# Engineering an antibody Fv against a Bacillus JAB domain-containing protein

The target is a JAB domain-containing protein from Bacillus.

Target sequence: MKNIICNTRSEKILKINNIALEKINHHLQIKEIDNEAGGVIVGRELISSGNFVIDDISTPLKRDIRKSHFFNKYLPDHQKFIQQKWTESQGTCSYLGEWHTHPEDKPTPSSLDICSWKNVLKRTVCDEVSLFFIIAGNKEIRIWEGFVHDLTIEQIY

Starting Fv, numbered sequentially along each chain: VH: DVKLVESGGGLVKPGGSLKLSCAASGFSFRLDEMSWVRQTPEKRLEWVAIIGKKGRSKYYSDSVKGRFTISRDNAKNTLYLQMSSLKSEDTAMYYCTRILPAIYGNAYFDYWGQGTSVTVSS VL: DIQMTQSPASLSASVGETVTITCRASGNIDDGLAWYQQKQGKSPQLLVYNAENLEDGVPSRFSGSGSGTQYSLKINSLQPEDFGSYYCQHGYKLPITFGGGTKLEIK

Structure prediction before any mutation:
């Protein structure tokens, strides 16, 4: 899978590390009846540039609830992933958003997806200006950026 | 070892002011969200304020909003709480706390200092 | 605002017993719950977060469970060092609120 680099809403750079893209590609929803996959996104905002790097993602874990149209993370298990990445990075890598799959080629967020993303933006206690939301379809990955301060969400990739 | 040391507490009359300080060591202070939590004489725990790692975002409980100001100096590894218009109900032990990095930015306090006592009395 | 109701307010137990403390939220907190231990004369210490994640260094005899609005802390095989006060706290959204506490005393 090709590296992804795109512009943020503030004309900065978002880069997704290859490790994250490889994990997404492994879990694509090839058939309509396949279970939805998803997880959390971890990464960092670079202090000097204001650019973002998505360093890694979690993937479906044993206690997650998975259906063809539904993915619900078992929070405590994905938290262990976040804690591991935070420790390994000496505190620079933290929660930066969420990802999941859709079975269609060119993914479009549902009203439930949008509602969930706004709820995450509203409740997040952090200095990050943005969170990122990824939907992976069978032919395209699409990326939305949400501003924490005004709860607005726009597609950036 | 993580260490948080509060200072600046004391006895003050209603309407008075105090500034609390918290000296941090043993971790990269500039990378962590910080908070003040207080414990009343009745042993109830009350959240007071949260500040983001860059000092950009500040959040206050309704009981202190407009009267207290949280701040940080990342060059000095120090957290502050400026308290003004103090009331008798502000009497408490004030703890400097660190926020655990959590999913959705959920706020949990994984390290607490020893506290500094504030008494507001006539 | 979400209020946390903790019970019991006090509890007497012997070393070796198993105890459970409960915490109820006035609204759904989606596992956004922590438990703290406070020994006499000391500051609180984090035991559990996200309902069931154990903080590093906390003995495995402590466990958290629950979902939605109902949560519990279980302490298996009480040790002398486990006596003190216990608080639940939601971190789900602002404002952050704590339960009223449970004082665990030796019988």
């Amino acid at each position: 899978m090709k590296n992804i680099i795109c512009n943020t809403r503030s004309e900065k750079i978002l880069k997704i590390n290859n490790i994250a893209l490889e994990k997404i590609n492994h879990h694509l929803q090839i058939k309509e009846i396949d279970n939805e996959a998803g997880g959390v996104i971890v990464g960092r905002e670079l202090i000097s540039s204001g650019n973002f790097v998505i360093d890694d993602i979690s993937t479906p874990l044993k206690r997650d609830i998975r259906k063809s149209h539904f993915f619900n993370k078992y929070l405590p298990d994905h938290q262990k992933f976040i804690q591991q990445k935070w420790t390994e990075s000496q505190g620079t890598c933290s929660y930066l958003g969420e990802w999941h799959t859709h079975p269609e080629d060119k993914p479009t967020p549902s009203s439930l997806d949008i509602c969930s993303w706004k709820n995450v933006l509203k409740r997040t206690v952090c200095d990050e200006v943005s969170l990122f939301f990824i939907i992976a379809g069978n032919k395209e990955i699409r990326i939305w950026e949400g501003f924490v301060h005004d709860l607005t969400i726009e597609q950036i990739y | 070892d993580v260490k948080l040391v509060e200072s600046g507490g004391g006895l003050v009359k209603p309407g008075g002011s105090l500034k609390l300080s918290c000296a941090a060591s043993g971790f990269s202070f500039r990378l962590d969200e910080m908070s003040w939590v207080r414990q009343t004489p009745e042993k109830r725990l009350e959240w007071v304020a949260i500040i983001g790692k860059k000092g950009r975002s500040k959040y206050y409980s309704d009981s202190v909003k407009g009267r207290f100001t949280i701040s940080r100096d990342n060059a000095k590894n120090t957290l502050y709480l400026q308290m003004s218009s103090l009331k008798s109900e502000d009497t408490a032990m004030y703890y400097c706390t660190r926020i655990l990095p959590a999913i959705y930015g959920n706020a949990y306090f994984d390290y607490w200092g020893q506290g500094t006592s504030v008494t507001v009395s006539s | 605002d979400i209020q946390m109701t903790q019970s019991p307010a006090s509890l007497s137990a012997s070393v070796g017993e198993t105890v459970t403390i409960t915490c109820r939220a006035s609204g759904n907190i989606d596992d956004g719950l922590a438990w703290y231990q406070q020994k006499q004369g000391k500051s609180p210490q984090l035991l559990v977060y996200n309902a069931e994640n154990l903080e590093d260094g906390v003995p495995s005899r402590f466990s958290g469970s629950g979902s939605g609005t109902q949560y519990s802390l279980k302490i298996n095989s009480l040790q002398p060092e486990d006596f003190g006060s216990y608080y639940c706290q939601h971190g789900y959204k602002l404002p952050i609120t704590f339960g009223g506490g449970t004082k665990l005393e030796i019988k």

All structures and outcomes below are computed predictions that have not been tested by experiment.

## The CDR-H3 loop

Step 1, heavy-chain L100E, is predicted to be strongly deleterious. Leu100 only grazes target Gln83, and the glutamate variant cannot be placed reliably. So light a contact does not explain the loss; a charge here may disturb the loop itself.

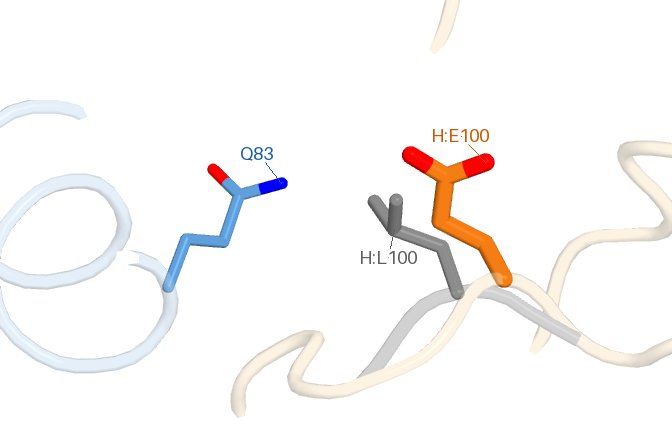
Heavy-chain L100E beside target Gln83, with the old side chain gray, the new one orange and the target residue blue. Only one of the repeated predictions is pictured each time, with dashes for its possible hydrogen bonds; the text goes by what most predictions agree on, which may be fewer bonds.

In step 2, heavy-chain P101L, the modelled interface deteriorates. Pro101 rests against target Trp86 and hydrogen-bonds through its backbone to target Gln79. The leucine complex is uncertain, but the rigid proline may help hold the loop in shape.

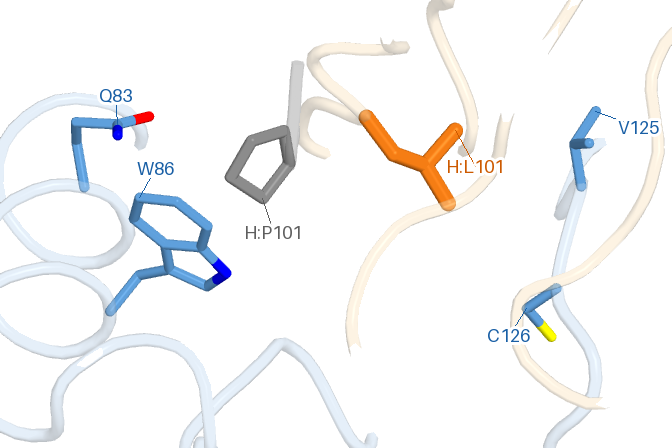
Heavy-chain P101L with target Gln83, Trp86, Val125 and Cys126.

Step 3, heavy-chain Y104E, is predicted to be strongly deleterious. Tyr104 lies among target Lys73, Leu75, Tyr95, Glu98, Val120 and Arg123, with a backbone hydrogen bond to Thr124. No dependable structure emerges for glutamate, which probably suits neither the nonpolar surfaces nor the acidic Glu98.

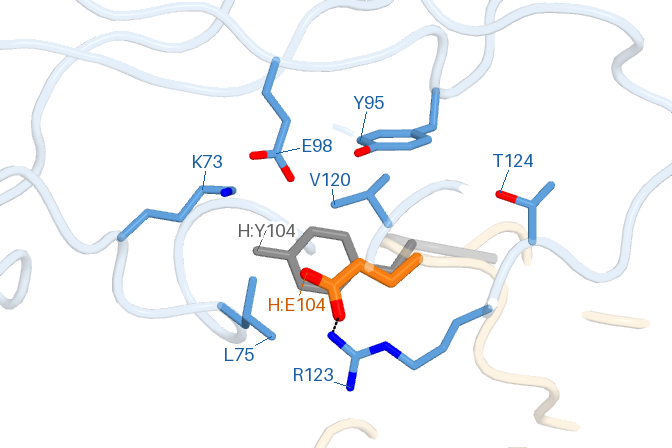
Heavy-chain Y104E with target Leu75, Tyr95, Glu98, Val120 and Arg123.

With heavy-chain L100Y in step 4, the modelled interface deteriorates, though less than with glutamate. The geometry is again uncertain, so the fate of the slight contact with target Gln83 is unknown. Leucine may simply fit the loop better than either replacement. The starting design remains the baseline.

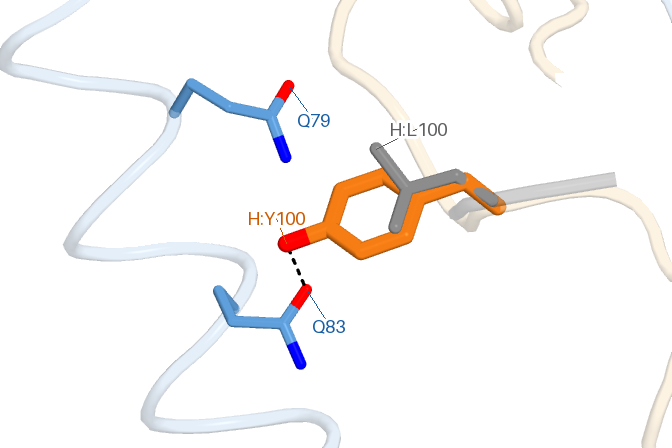
Heavy-chain L100Y with target Gln79 and Gln83.

## The surface around target Leu75 and Gln79

Step 5, light-chain D31Y in CDR-L1, is predicted to be strongly beneficial. Asp31 scarcely reaches target Pro76, whereas tyrosine lies across Tyr74, Leu75 and Pro76, plausibly covering a hydrophobic patch that a short carboxylate cannot use. Light-chain Asp30 gains a salt bridge to target Arg123 as light-chain Tyr92 loses its backbone hydrogen bond there. This variant becomes the baseline.

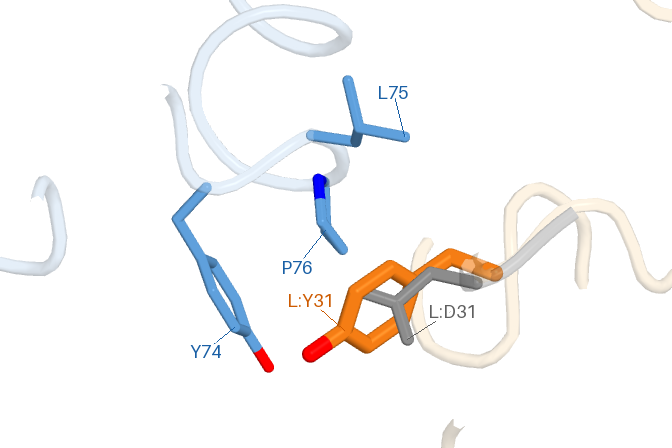
Light-chain D31Y with target Tyr74, Leu75 and Pro76.

Step 6 combines heavy-chain G55Y, R56W, A102N and I103Y, and the modelled interface deteriorates. In CDR-H2, Tyr55 gains a hydrogen bond to target Glu45, but Trp56 gives up a salt bridge to it. Ile103 had nestled against target Val40, Leu75, Ile82 and Tyr95; Tyr103 merely brushes Gln79, while Asn102 bonds to the backbone of target Ile82 and Tyr95. These polar gains may not repay the lost hydrophobic packing, although no substitution is isolated.

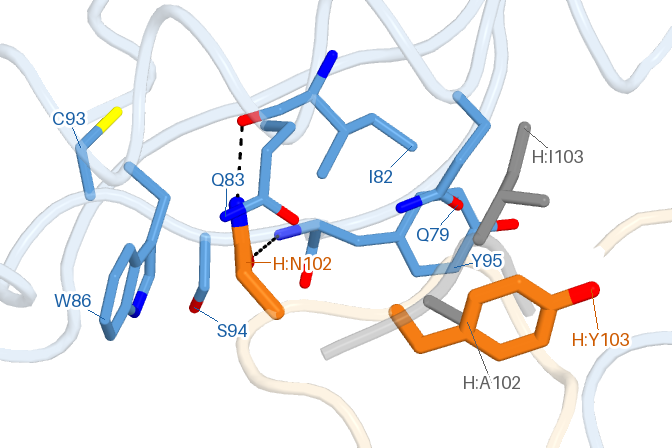
Heavy-chain I103Y and A102N near target Gln79, Ile82, Trp86 and Tyr95, with the old binder superimposed on the new pose.

Step 7, heavy-chain E33L, R56L and R98I with light-chain N53M, is predicted to be neutral. Leu33 keeps a contact with target Cys126, Leu56 forfeits the bridge to target Glu45, and Ile98 makes no lasting contact. Met53 leaves target Pro76 and Gln79 for Lys80. Gains and losses may cancel, and the baseline stands.

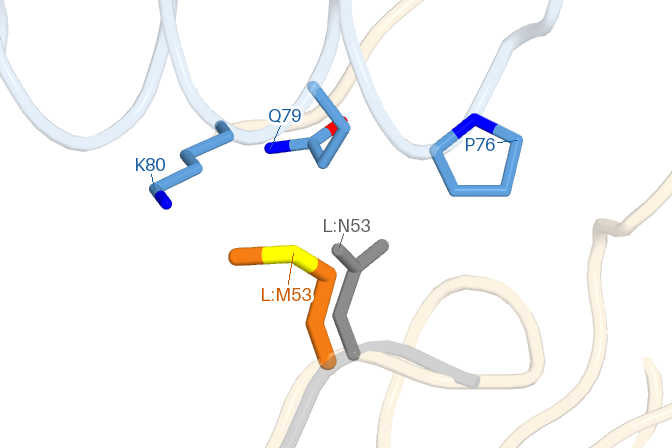
Light-chain N53M with target Pro76, Gln79 and Lys80.

In step 8, heavy-chain S28A, D32E, S57K and Y104F are together predicted to be deleterious. Phe104 preserves the ring's packing but lacks the hydroxyl that, in this baseline, hydrogen-bonds to target Glu98. Lys57 likewise loses serine's side-chain bond to target Asp127. Glu32 settles against target Trp86, and position 28 stays clear of the target. Either lost bond could contribute.

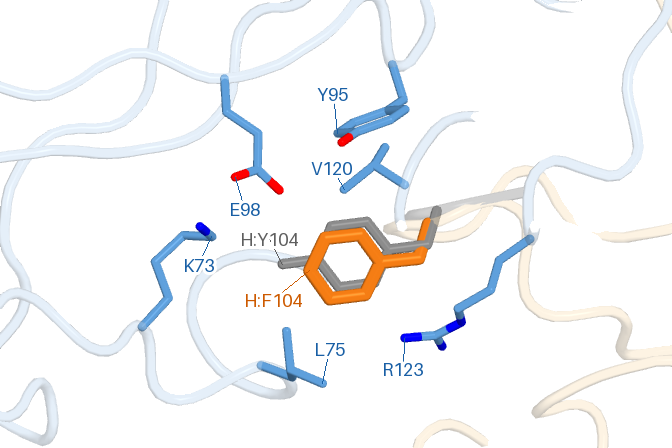
Heavy-chain Y104F with target Leu75, Tyr95, Glu98, Val120 and Arg123.

Step 9 introduces heavy-chain R30V, I103S and Y104V with light-chain E52L, and the modelled interface deteriorates sharply. Ser103 loses isoleucine's hydrophobic contacts, and Val104 no longer reaches target Glu98 or Val120. Leu52 cannot keep the salt bridge to target Arg63 or the hydrogen bond to Tyr74, while Val30 loses only a faint contact with target Ile47. Shrinking both CDR-H3 side chains is a likely, though unproven, cause.

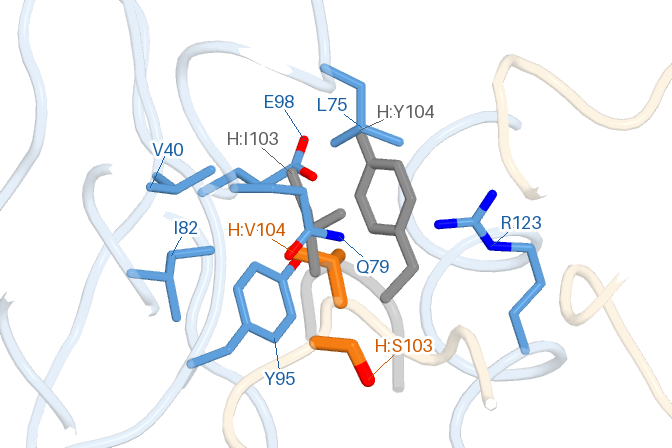
Heavy-chain Y104V and I103S with target Val40, Leu75, Ile82, Tyr95 and Glu98.

Step 10, light-chain N53D in CDR-L2, is predicted to be deleterious. Asn53 hydrogen-bonds to the backbone of target Pro76; aspartate cannot donate that bond and lies against target Lys80 instead. Neighbouring light-chain Asn50 also loses its bond to target Gln79. Methionine lost the Pro76 bond within a neutral combination, so the added charge may matter too.

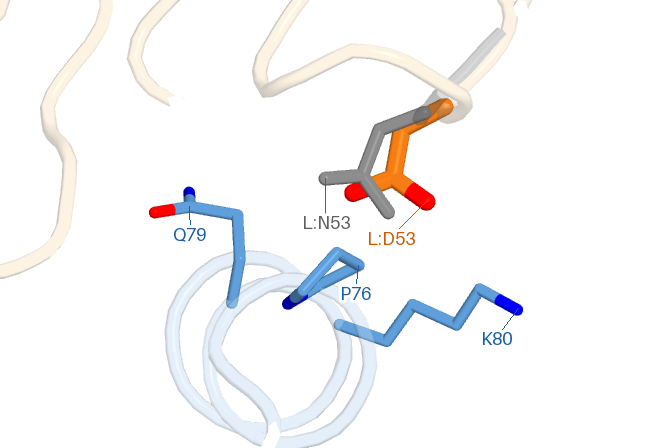
Light-chain N53D with target Pro76, Gln79 and Lys80.

## The target segment from Arg123 to Glu128 and its surroundings

Step 11, heavy-chain D32Y, G55R and Y104W with light-chain L94R, leaves the modelled interface about as favorable as before. Trp104 retains most of tyrosine's contacts, including the hydrogen bond to target Glu98, suggesting that another aromatic donor can serve. Tyr32 meets target Trp86, Arg55 pairs with target Glu45, and Arg94 trades contact with target Val125 for a bond to the Thr124 backbone. None is carried forward.

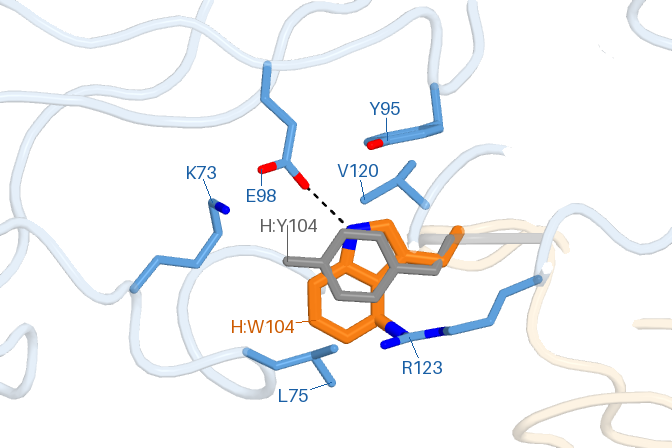
Heavy-chain Y104W with target Leu75, Tyr95, Glu98, Val120 and Arg123.

Step 12 makes heavy-chain E33L alone, in CDR-H1, and is predicted to be beneficial. Glutamate touches target Cys126, while leucine reaches Val125 as well, and these nonpolar residues presumably prefer an uncharged neighbour. Heavy-chain Lys53 gains packing against target Asp127, although heavy-chain Gly55 loses its backbone bond there. The result suggests that the other substitutions in step 7 masked a gain. Leu33 joins the baseline.

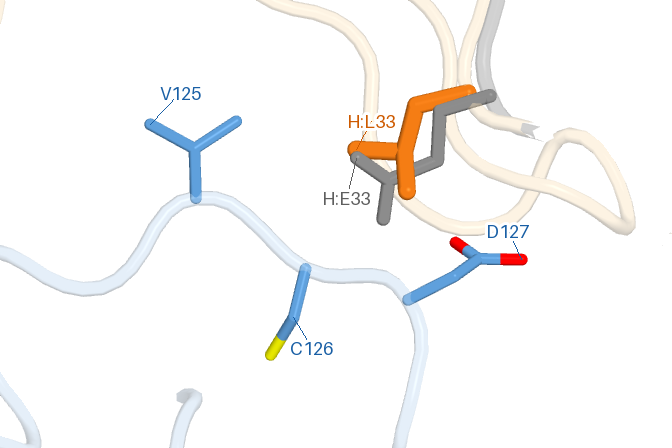
Heavy-chain E33L with target Val125, Cys126 and Asp127.

In step 13, heavy-chain R98S and Y104S with light-chain Y49L and L94F, the modelled interface deteriorates severely. Ser104 hydrogen-bonds to target Glu98 but loses the ring's packing against Leu75, Tyr95, Val120 and Arg123. Leu49 loosens a framework contact with target Gln79, Ser98 loses a marginal one with target Trp86, and Phe94 stays on target Val125. Although the effects are entangled, a hydrogen bond at position 104 appears insufficient without the ring.

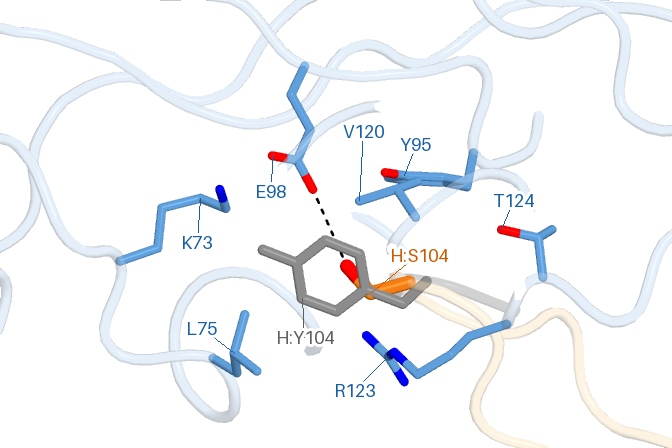
Heavy-chain Y104S with target Leu75, Tyr95, Glu98, Val120 and Arg123.

Step 14, heavy-chain D32H, G52L and N106D with light-chain E52D, is predicted to be beneficial. In the heavy chain, His32 rests against target Trp86, and Leu52 spans target Val125, Cys126 and Asp127, where glycine made almost no contact. Asp106 turns a hydrogen bond with target Arg123 into a salt bridge.

The shorter light-chain Asp52 keeps its bonds to target Arg63 and Tyr74 while avoiding the like charge of Asp77. Elsewhere, heavy-chain Tyr104 gains a backbone-to-backbone bond with target Val125, and heavy-chain Lys53 loses its bridge to target Glu128. Fuller packing and better charge pairing may both help, but their shares cannot be separated. All four substitutions enter the baseline.

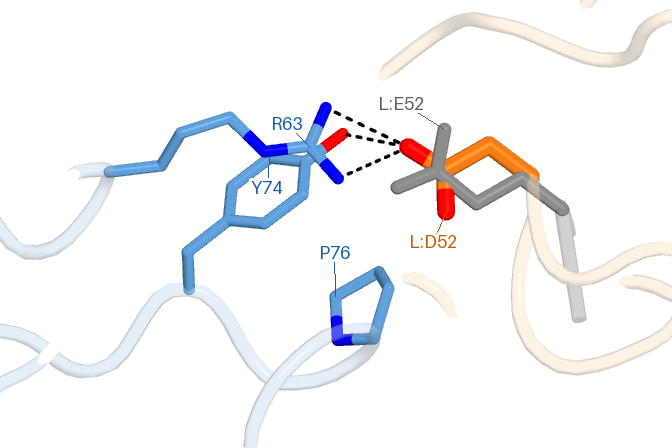
Light-chain E52D with target Arg63, Tyr74 and Pro76.

## The target helix bearing Ile82 and Trp86

Step 15, heavy-chain L31I in CDR-H1, is predicted to be neutral. Both isomers touch target Gly91, and isoleucine also reaches Trp86. The added contact brings no evident advantage, so the baseline keeps leucine.

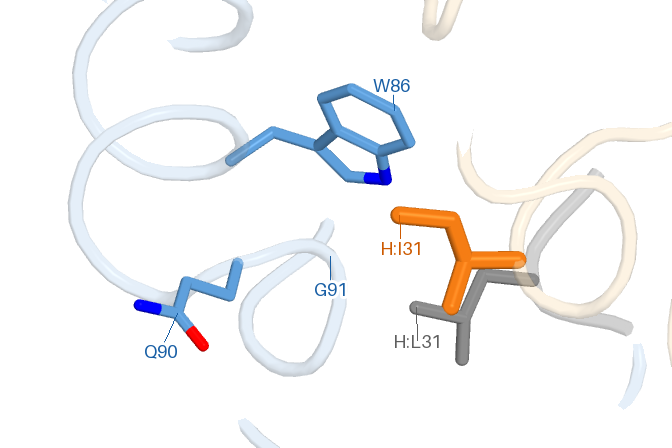
Heavy-chain L31I with target Trp86, Gln90 and Gly91.

Step 16 combines heavy-chain A102S, I103F and D106A with light-chain D52E, and the modelled interface deteriorates. Phe103 contacts target Leu75 and Ile82 but loses isoleucine's packing against Val40, His78, Gln79 and Tyr95, while Ser102 changes little. Ala106 removes a salt bridge to target Arg123, and Glu52 again approaches target Asp77. Poorer fit and poorer electrostatics are both plausible causes, and the baseline is retained.

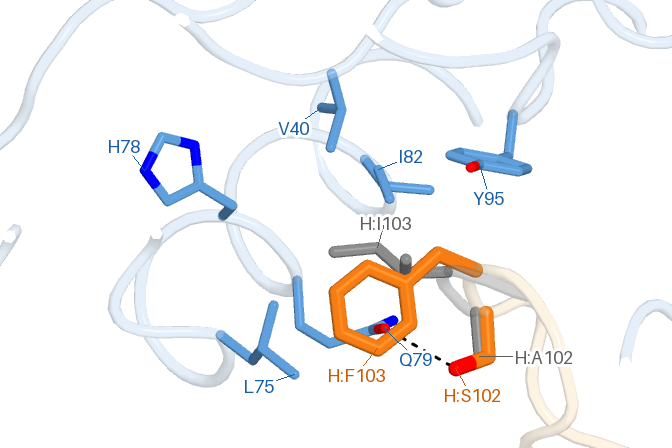
Heavy-chain I103F and A102S with target Val40, Leu75, His78, Gln79, Ile82 and Tyr95.

## The whole interface

The best design comes from step 14 and carries heavy-chain D32H, E33L, G52L and N106D with light-chain D31Y and E52D. Its interface is modelled with confidence and is predicted to be far better than the starting one.

Final sequence: VH: DVKLVESGGGLVKPGGSLKLSCAASGFSFRLHLMSWVRQTPEKRLEWVAIILKKGRSKYYSDSVKGRFTISRDNAKNTLYLQMSSLKSEDTAMYYCTRILPAIYGDAYFDYWGQGTSVTVSS VL: DIQMTQSPASLSASVGETVTITCRASGNIDYGLAWYQQKQGKSPQLLVYNADNLEDGVPSRFSGSGSGTQYSLKINSLQPEDFGSYYCQHGYKLPITFGGGTKLEIK

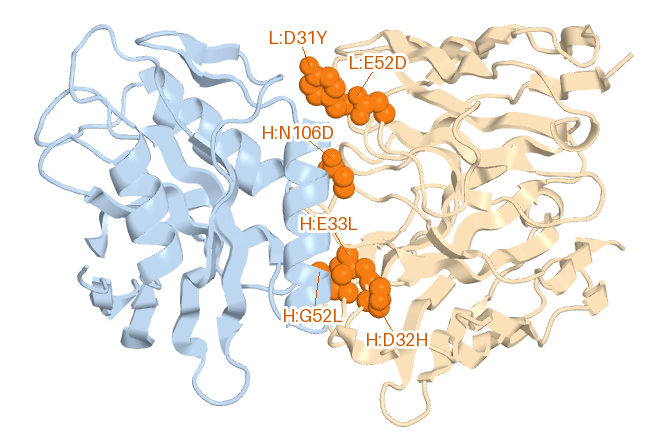
The final complex, with the target pale blue, the binder pale orange and side chains that differ from the start as orange spheres.

The predictions favor an interface centred on CDR-H3. Heavy-chain Leu100 and Pro101 are best retained, with a branched aliphatic Ile103 against target Val40, Ile82 and Tyr95. Heavy-chain position 104 appears to need an aromatic side chain that can donate a hydrogen bond: tyrosine, or possibly tryptophan.

Around this core, the models favor tyrosine at light-chain position 31, over target Tyr74 to Pro76, leucine at heavy-chain position 33, and asparagine over aspartate at light-chain position 53. Supported as a group are heavy-chain His32 on target Trp86, heavy-chain Leu52 along target Val125 to Asp127, and aspartates at heavy-chain 106 and light-chain 52, facing target Arg123 and Arg63 respectively.

The predictions argue most clearly against glutamate at heavy-chain 100 or 104. Combined substitutions also disfavor small residues at heavy-chain 104, and either serine or an aromatic ring in place of heavy-chain Ile103.